Designing a nanobody against a Burkholderiales cupin

The target is a cupin type-2 domain-containing protein from Burkholderiales, possibly a single domain of it: MAQAHARPGEVVRLAPYGERLAEHRTTAILKAEQLELVRIVLPAGRGLPEHRAPGEITVLCLEGRIAFDTPAGRQVMQAGDLIHLPRQEPHALLALENASALVTLCIARTA

The starting nanobody, numbered sequentially rather than by an antibody scheme: QVQLQESGGGLVQAGGSLRLSCAASGNTYRFWIMGWYRQAPGKEREFVAAILRSGEAAYADSVKGRFTISRDNAKNTVYLQMNSLKPEDTAVYYCASSVGAYWGQGTQVTVSS

Predicted complex (target, then binder):
């Protein structure tokens, strides 16, 4: 995904896309030394089948409703809801409405 | 460890109805999100409907008001009631669990004008 990343100290506005959500695509917001942030865009019915992330993640729902399936629980997220997953935790998600979410990924580093 | 078997497809005239079924077996943990997708020749697979174990459902705009997804959790079976069928509904319909981690073999629906 070739998008301009936010620079350190730059304010990023993450307002909902609203009715124009389907005109947008998943984009990387920033990739820093220890963190990567991605805004995922999911039209209704789109999602991510079960997978695992190498580092800890959080998912903050920005708009819409997202069914979120993990071993620890199965919940529908709405705007403002946040979930944390440890590294390698399997998860799947499905947008029940047009949705977007901010994903923060912890980047593991070797010495 | 998950098997999904669709049934109920066939040939139907425009304006008609069909009811698809998807029997799921195996690891029941995988059946919280169940859904139907479809693929017409030369097109990408597209979302039709999904349903959570709670009964909460979502629909693609193209089928709202015409299609109803439902489930029987005791039988691990998901249904798609398709009413007011149009020729553009012609496709192979696939049952899916866990957002496409697992797919059935598909069942053909053909809507003639």
């Amino acid at each position: 995904m070739a998008q301009a990343h936010a620079r350190p100290g730059e304010v990023v506005r993450l307002a909902p896309y609203g009715e124009r959500l389907a005109e947008h695509r998943t984009t990387a917001i920033l990739k820093a030394e220890q963190l990567e942030l991605v805004r995922i865009v999911l039209p209704a019915g789109r999602g991510l089948p079960e997978h695992r992330a190498p580092g800890e993640i959080t998912v903050l729902c920005l708009e819409g409703r997202i069914a979120f399936d993990t071993p620890a629980g199965r919940q529908v997220m709405q705007a403002g809801d946040l979930i944390h997953l440890p590294r390698q935790e399997p998860h799947a998600l499905l947008a029940l409405e047009n949705a977007s979410a901010l994903v923060t990924l912890c980047i593991a580093r070797t010495a | 460890q998950v098997q999904l078997q669709e049934s109920g497809g066939g040939l139907v005239q425009a304006g008609g109805s069909l009811r698809l079924s998807c029997a799921a077996s195996g690891n029941t943990y995988r059946f919280w999100i169940m859904g139907w997708y479809r693929q017409a020749p030369g097109k990408e697979r597209e979302f039709v409907a999904a349903i959570l174990r709670s009964g909460e459902a979502a629909y693609a705009d193209s089928v709202k008001g015409r299609f109803t997804i439902s489930r029987d959790n005791a039988k691990n079976t998901v249904y798609l009631q398709m009413n007011s069928l149009k020729p553009e509904d012609t496709a192979v319909y696939y049952c899916a669990s866990s957002v496409g981690a697992y797919w059935g073999q598909g069942t053909q629906v053909t809507v003639s004008s």

Every structure and binding effect here is computed, not measured.

The first mutant is Y29->W/V99->Y. Predicted outcome: loss of affinity against the starting design, our baseline. In the binder's CDR1, Y29 lies against target P71 and R74 and hydrogen-bonds with T70 and R74, whereas W29 finds no lasting partner. In CDR3, V99 rests on target G47, L48 and L94. The larger Y99 keeps L48, meets V38, H51 and V103, and hydrogen-bonds to H51 and H91. These new contacts belong to a different pose, suggesting that the original arrangement cannot accommodate both mutations.

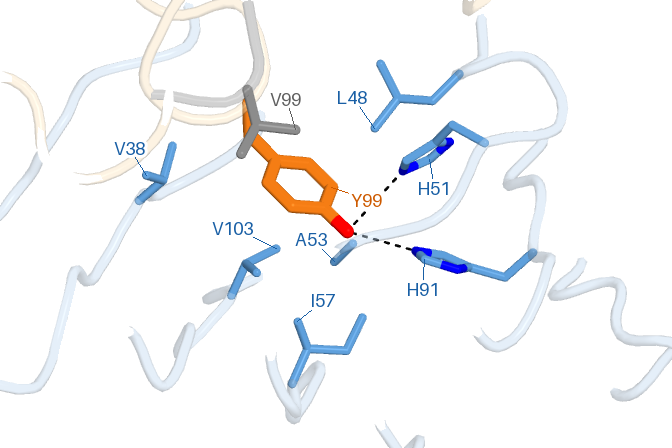
V99->Y near target V38, L48, H51 and H91, with the old binder laid onto the new pose (old side chain gray, new orange, target blue). In every panel, a dashed line is a polar contact in that particular model; some don't hold up in repeat predictions, and the text doesn't count them.

Our model estimates that V99->M/A101->V diminishes binding. Both sit in CDR3, where A101 only grazes target P49 and E50. The mutant cannot be placed reliably, so we have no new contacts to read. Methionine is hydrophobic like valine, but its longer chain may fit poorly against target L48 and L94.

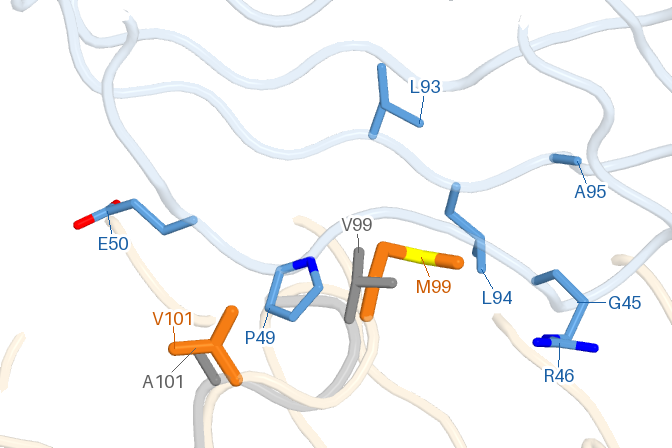
V99->M/A101->V on the earlier design's pose, near target P49, E50 and L94.

With W32->Y/V99->R, the modelled complex weakens sharply, and its pose becomes uncertain. W32, in CDR1, spreads its indole over target strand residues A67, F68, D69, R74 and Q75. Tyrosine offers a smaller ring, while arginine brings a charge to the leucines that V99 covered. Either could be costly.

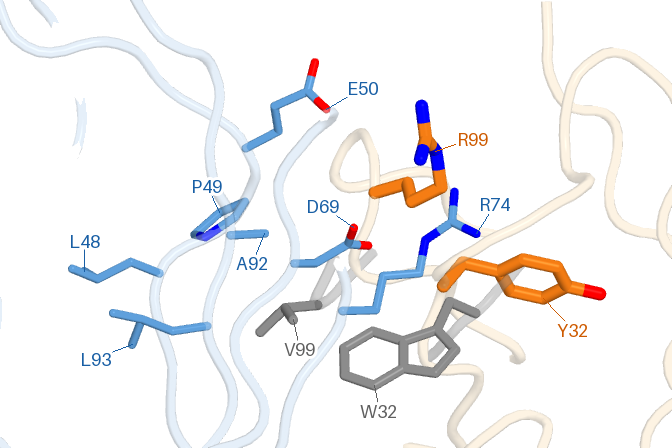
W32->Y/V99->R on the earlier design's pose, near target L48, E50, D69 and R74.

A50->L/A58->H is flagged for a possible large loss of affinity. These CDR2 alanines face target leucines, A50 just brushing L94 and A58 resting on L96. No dependable pose emerges. Enlarging both may crowd the patch, and polar histidine may be a poor partner for leucine.

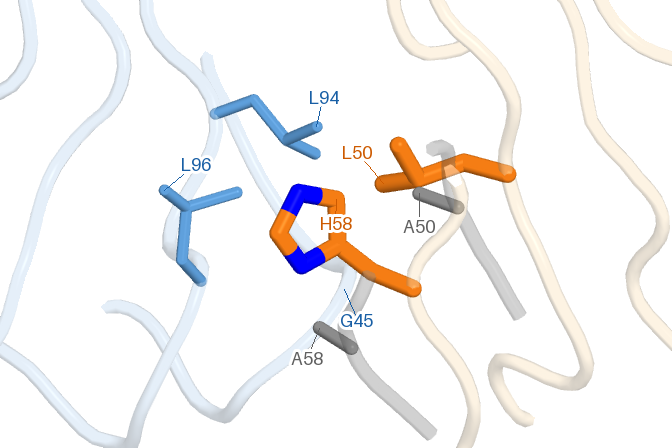
A50->L/A58->H with target G45, L94 and L96.

Applied to the baseline, E56->G/A101->I is predicted to yield a far looser binder. Glycine removes the salt bridge from CDR2's E56 to target R65, and isoleucine adds a greasy group near the target's acidic E50. The lost bridge is a plausible cause, but without a trustworthy pose it remains a guess.

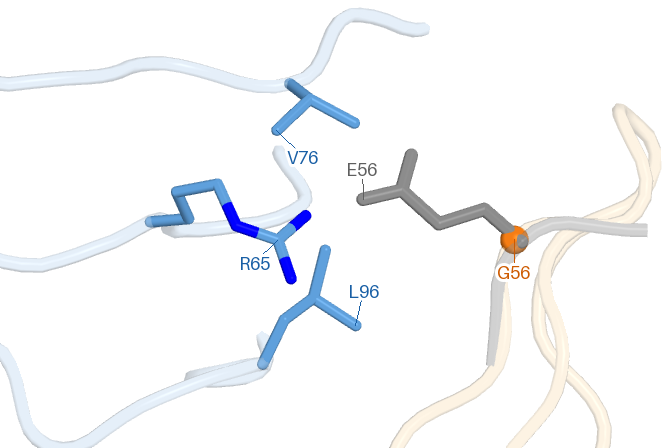
E56->G on the earlier design's pose, near target R65, V76 and L96.

Next is A58->R/S98->G, and predicted binding worsens greatly. The model cannot settle on a complex. Arginine puts a long, charged chain where alanine met target L96. S98 has only glancing contact with target P49, E50 and A92, but a glycine there could make CDR3 floppier.

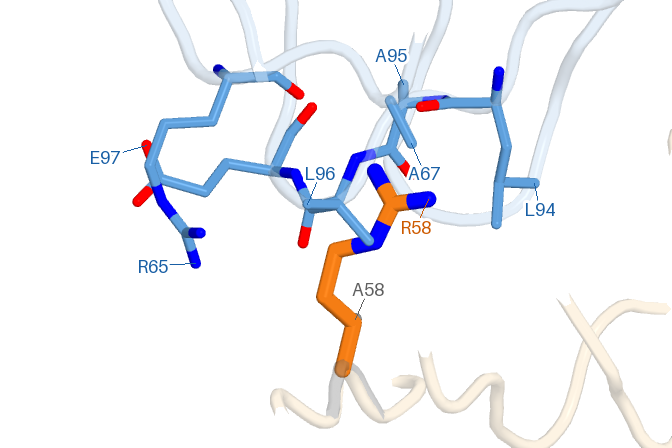
A58->R on the earlier design's pose, near target R65, L94, L96 and E97.

For Y29->F/L52->P, the predicted outcome is a large loss of affinity, with no reliable pose. Phenylalanine lacks the hydroxyl that lets Y29 bond to the backbone of target T70. Proline replaces a leucine that lies against target A67 and L96, and its constrained backbone may also distort CDR2.

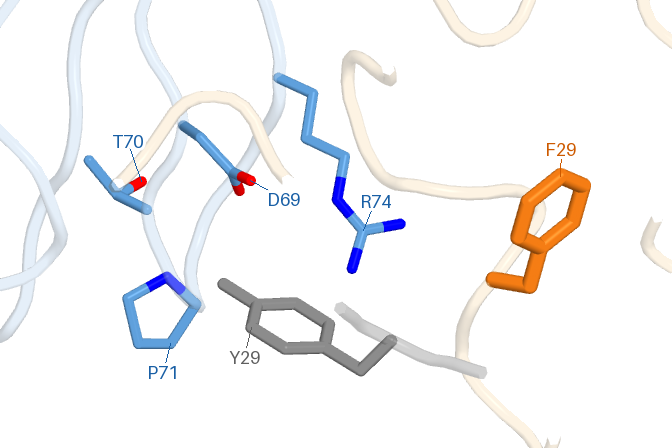
Y29->F on the earlier design's pose, near target T70, P71 and R74.

Our model estimates that Y29->Q/A101->K boosts binding. Q29 keeps the backbone hydrogen bond to target R74 but gives up tyrosine's other contacts, so those appear dispensable here. Where A101 hardly reached the target, K101 lies along E50 and forms a salt bridge with it. That charge pairing is the likeliest source of the gain, although the mutations are not tested apart. Both carry forward into the new baseline.

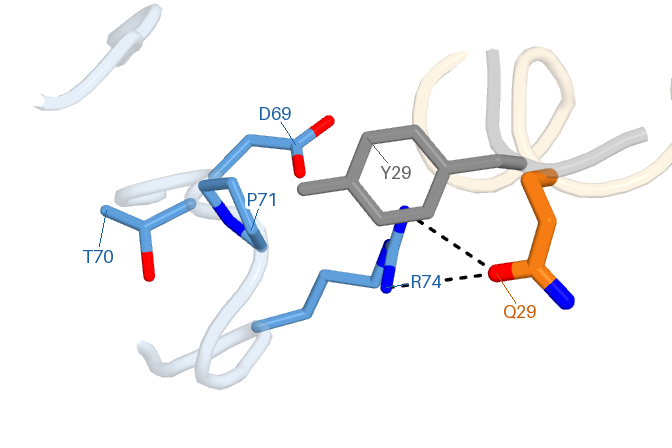
Y29->Q with target D69, T70, P71 and R74.

Owing to A58->M/K101->E, the complex is expected to weaken severely. Glutamate turns the attraction to target E50 into a likely repulsion, while methionine lengthens the side chain facing target L96. The pose is too uncertain to show either effect, and the charge reversal may mask whatever methionine does.

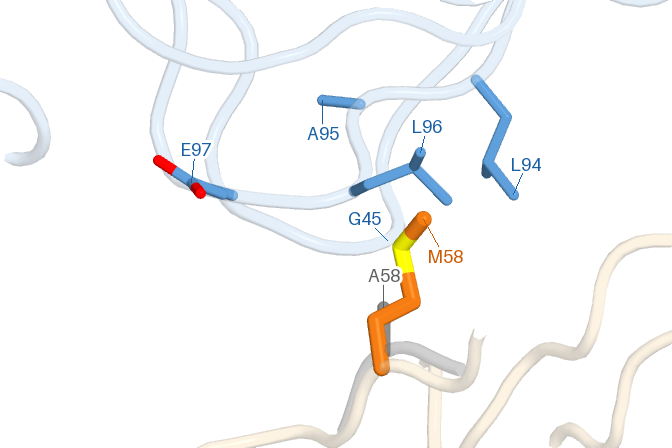
A58->M on the earlier design's pose, near target G45, L94 and L96.

The flag on Q29->Y/R30->G reads possible affinity loss. The restored tyrosine does not recover its original contacts and merely skims target R74, without the backbone bond Q29 made. Next door in CDR1, R30 had its own salt bridge to target E50, and glycine makes no consistent contact. The loop loses its hold at both positions, perhaps because glycine lets it shift.

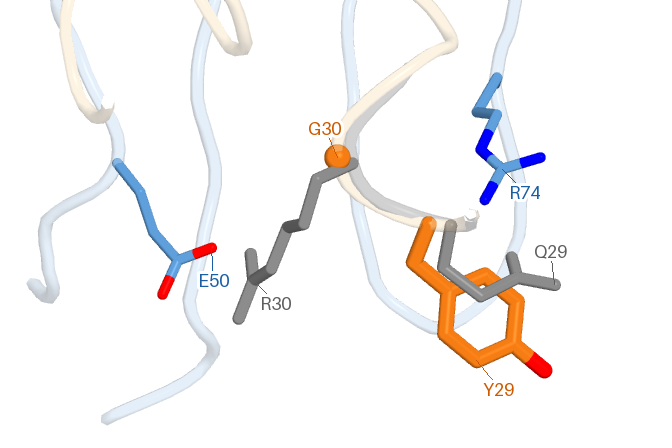
Q29->Y/R30->G with target E50 and R74.

R30->K/I33->F yields a much looser binder in the prediction. K30 keeps the positive charge but not the bridge to target E50. In CDR1, F33 sits on target L94 as I33 did, yet its surroundings rearrange. Binder W32 leaves target F68 and Q75 and picks up L94, Q29 loses its bond to target R74, and binder Y37 gains one to the backbone of target G45. The bulkier ring may be nudging CDR1 out of place.

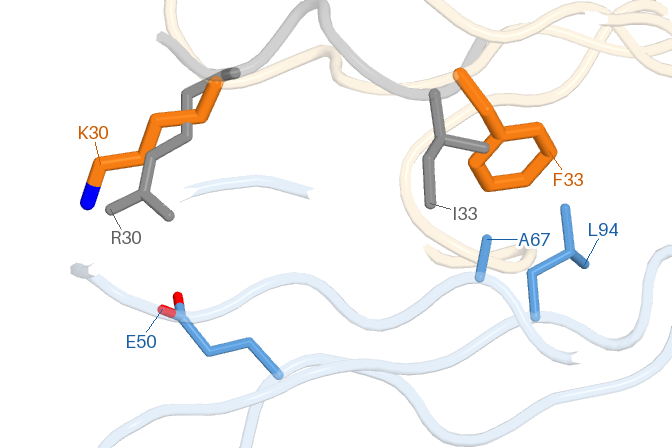
R30->K/I33->F with target E50, A67 and L94.

We turn to Q29->F/E56->V: computed binding worsens. The nanobody adopts another pose, with F29 leaving target R74 for E50, H51 and P90. V56 cannot make the salt bridge to target R65 and instead meets A67, R74 and L96. The new nonpolar contacts apparently do not make up for the arrangement they replace.

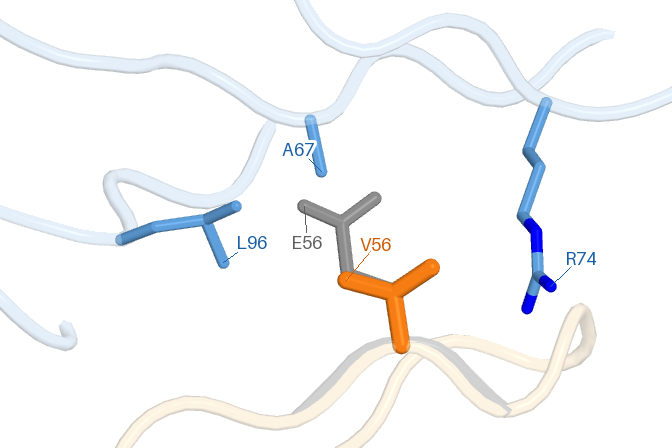
E56->V near target A67, R74 and L96, with the old binder laid onto the new pose.

The mutant W32->Y/E56->V has a steep loss of affinity as its predicted outcome. It shrinks the ring covering the target surface around F68 and R74 and also removes the charge that pairs with target R65. No credible pose results. Each mutation has now fared poorly with two different partners, which casts suspicion on both without isolating either.

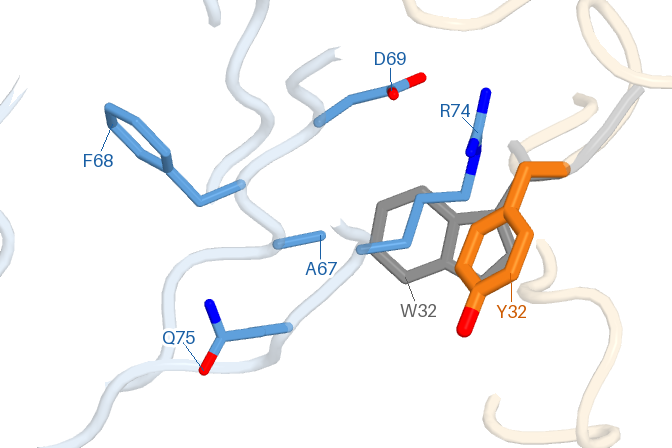
W32->Y on the earlier design's pose, near target A67, F68, D69, R74 and Q75.

By our model's estimate, Q29->S/I33->Y greatly diminishes binding, and it leaves the placement unresolved. Serine could in principle keep Q29's bond to target R74, since that uses the backbone. Suspicion therefore leans toward tyrosine, which, like phenylalanine earlier, may be too bulky for I33's spot on target L94.

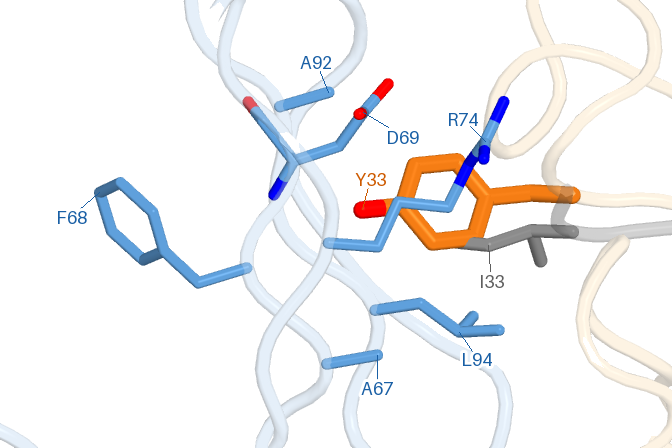
Q29->S/I33->Y, showing position 33 with target A67, F68, D69 and L94.

Under S98->G/V99->N, the predicted complex becomes far weaker. S98 only brushes target P49, while V99 covers target G47, L48 and L94. Asparagine is close to valine in size but polar, and glycine may loosen the loop that presents it. With no firm pose, we cannot tell which matters more.

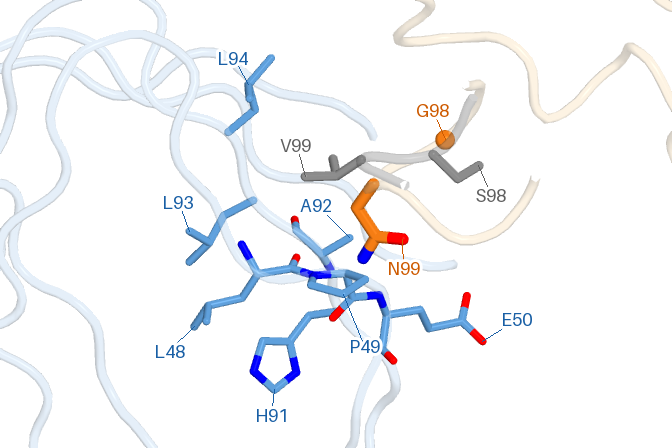
S98->G/V99->N on the earlier design's pose, near target L48, P49 and L94.

I33->P/E56->R draws a flag for a possible major affinity loss. Proline replaces the isoleucine on target L94 and removes a backbone hydrogen-bond donor. Arginine sets a positive charge opposite target R65, where glutamate formed a salt bridge. Both look unfavorable chemically, though the model offers no convincing pose to check.

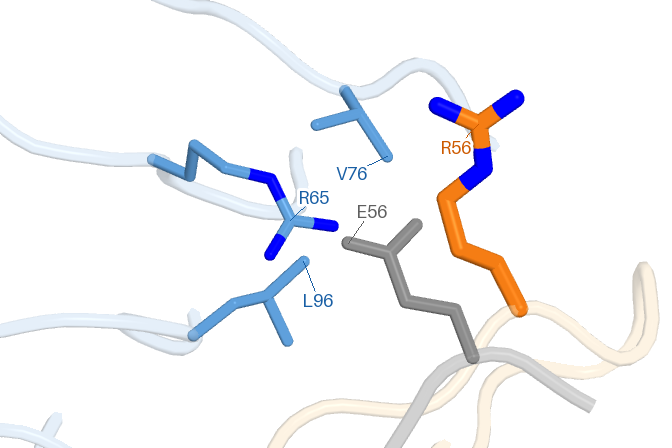
E56->R with target R65, V76 and L96.

Applied to the baseline, R30->Y/A58->L is predicted to yield a tighter binder. L58 keeps alanine's contact with target L96 and extends to A44, while binder L52 loses touch with L96. Y30 gives up the salt bridge and only grazes target E50, so that bridge is not essential, perhaps because K101 also pairs with E50. Better hydrophobic coverage at 58 is a reasonable explanation, but tyrosine may contribute too. This mutant becomes the baseline.

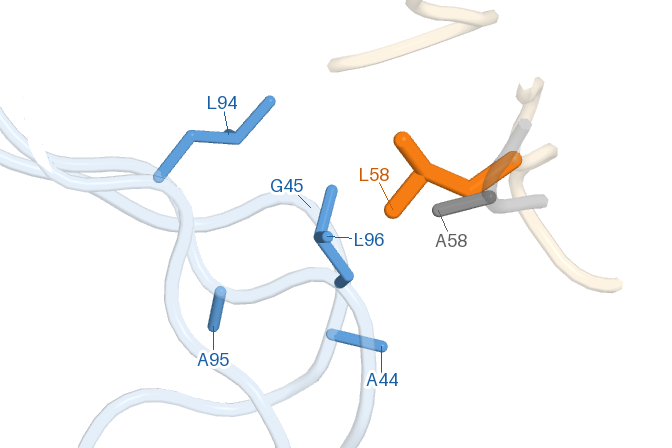
A58->L with target A44, G45, L94 and L96.

Now consider Y30->S/L58->A, for which predicted binding worsens. S30 has no steady hold on the target. A58 still touches target L96 but no longer reaches A44. Binder L52 regains L96, while V99 loses target L48. This supports a role for leucine at 58, though position 30 again changes alongside it. The baseline stays.

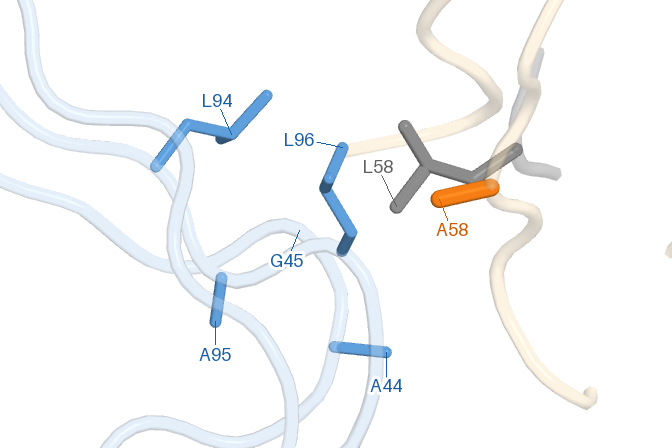
L58->A with target A44, G45, L94 and L96.

The best design carries Y29->Q/R30->Y/A58->L/A101->K. It is predicted to bind far better than the start, with moderate confidence in the modelled interface.

Its sequence is: QVQLQESGGGLVQAGGSLRLSCAASGNTQYFWIMGWYRQAPGKEREFVAAILRSGEALYADSVKGRFTISRDNAKNTVYLQMNSLKPEDTAVYYCASSVGKYWGQGTQVTVSS

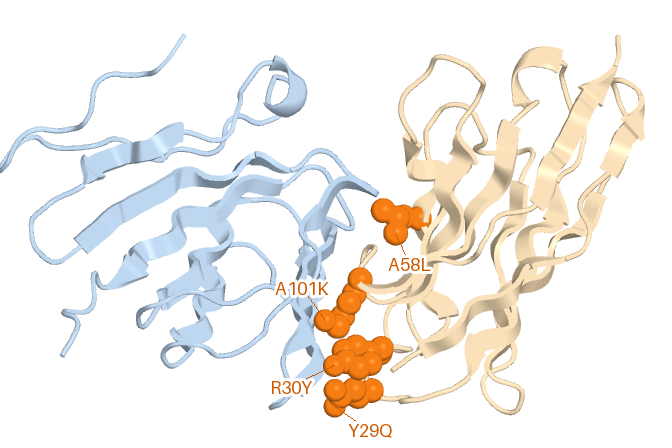
The final complex, with the target pale blue, the binder pale orange and side chains that differ from the start as orange spheres.

For this target, the predictions favor a well-fitted hydrophobic center with complementary charges beside it. Because mutations always come in pairs, the preferences at single positions are inferences. The center uses tryptophan at binder position 32 across the target strands bearing F68 and R74, and compact, branched side chains at 33 and 99, isoleucine and valine, against target L94 and L48. Leucine at 58 spans the target's loop residues A44 and L96, and framework F47 rests on target G45.

Around that center, the predictions favor an acid at binder position 56 for target R65 and a lysine at 101 for target E50. Glutamine serves at 29, where the bond to target R74 runs through the backbone. Tyrosine works at 30 for reasons its faint contact does not explain.

The choices to avoid, on these predictions, are like charges facing target R65 or E50, a smaller ring at binder position 32, aromatics at 33, and longer or polar replacements at 99. Histidine, arginine and methionine at 58 appear only in mutants predicted to bind worse, as does every proline or glycine introduced into the CDRs.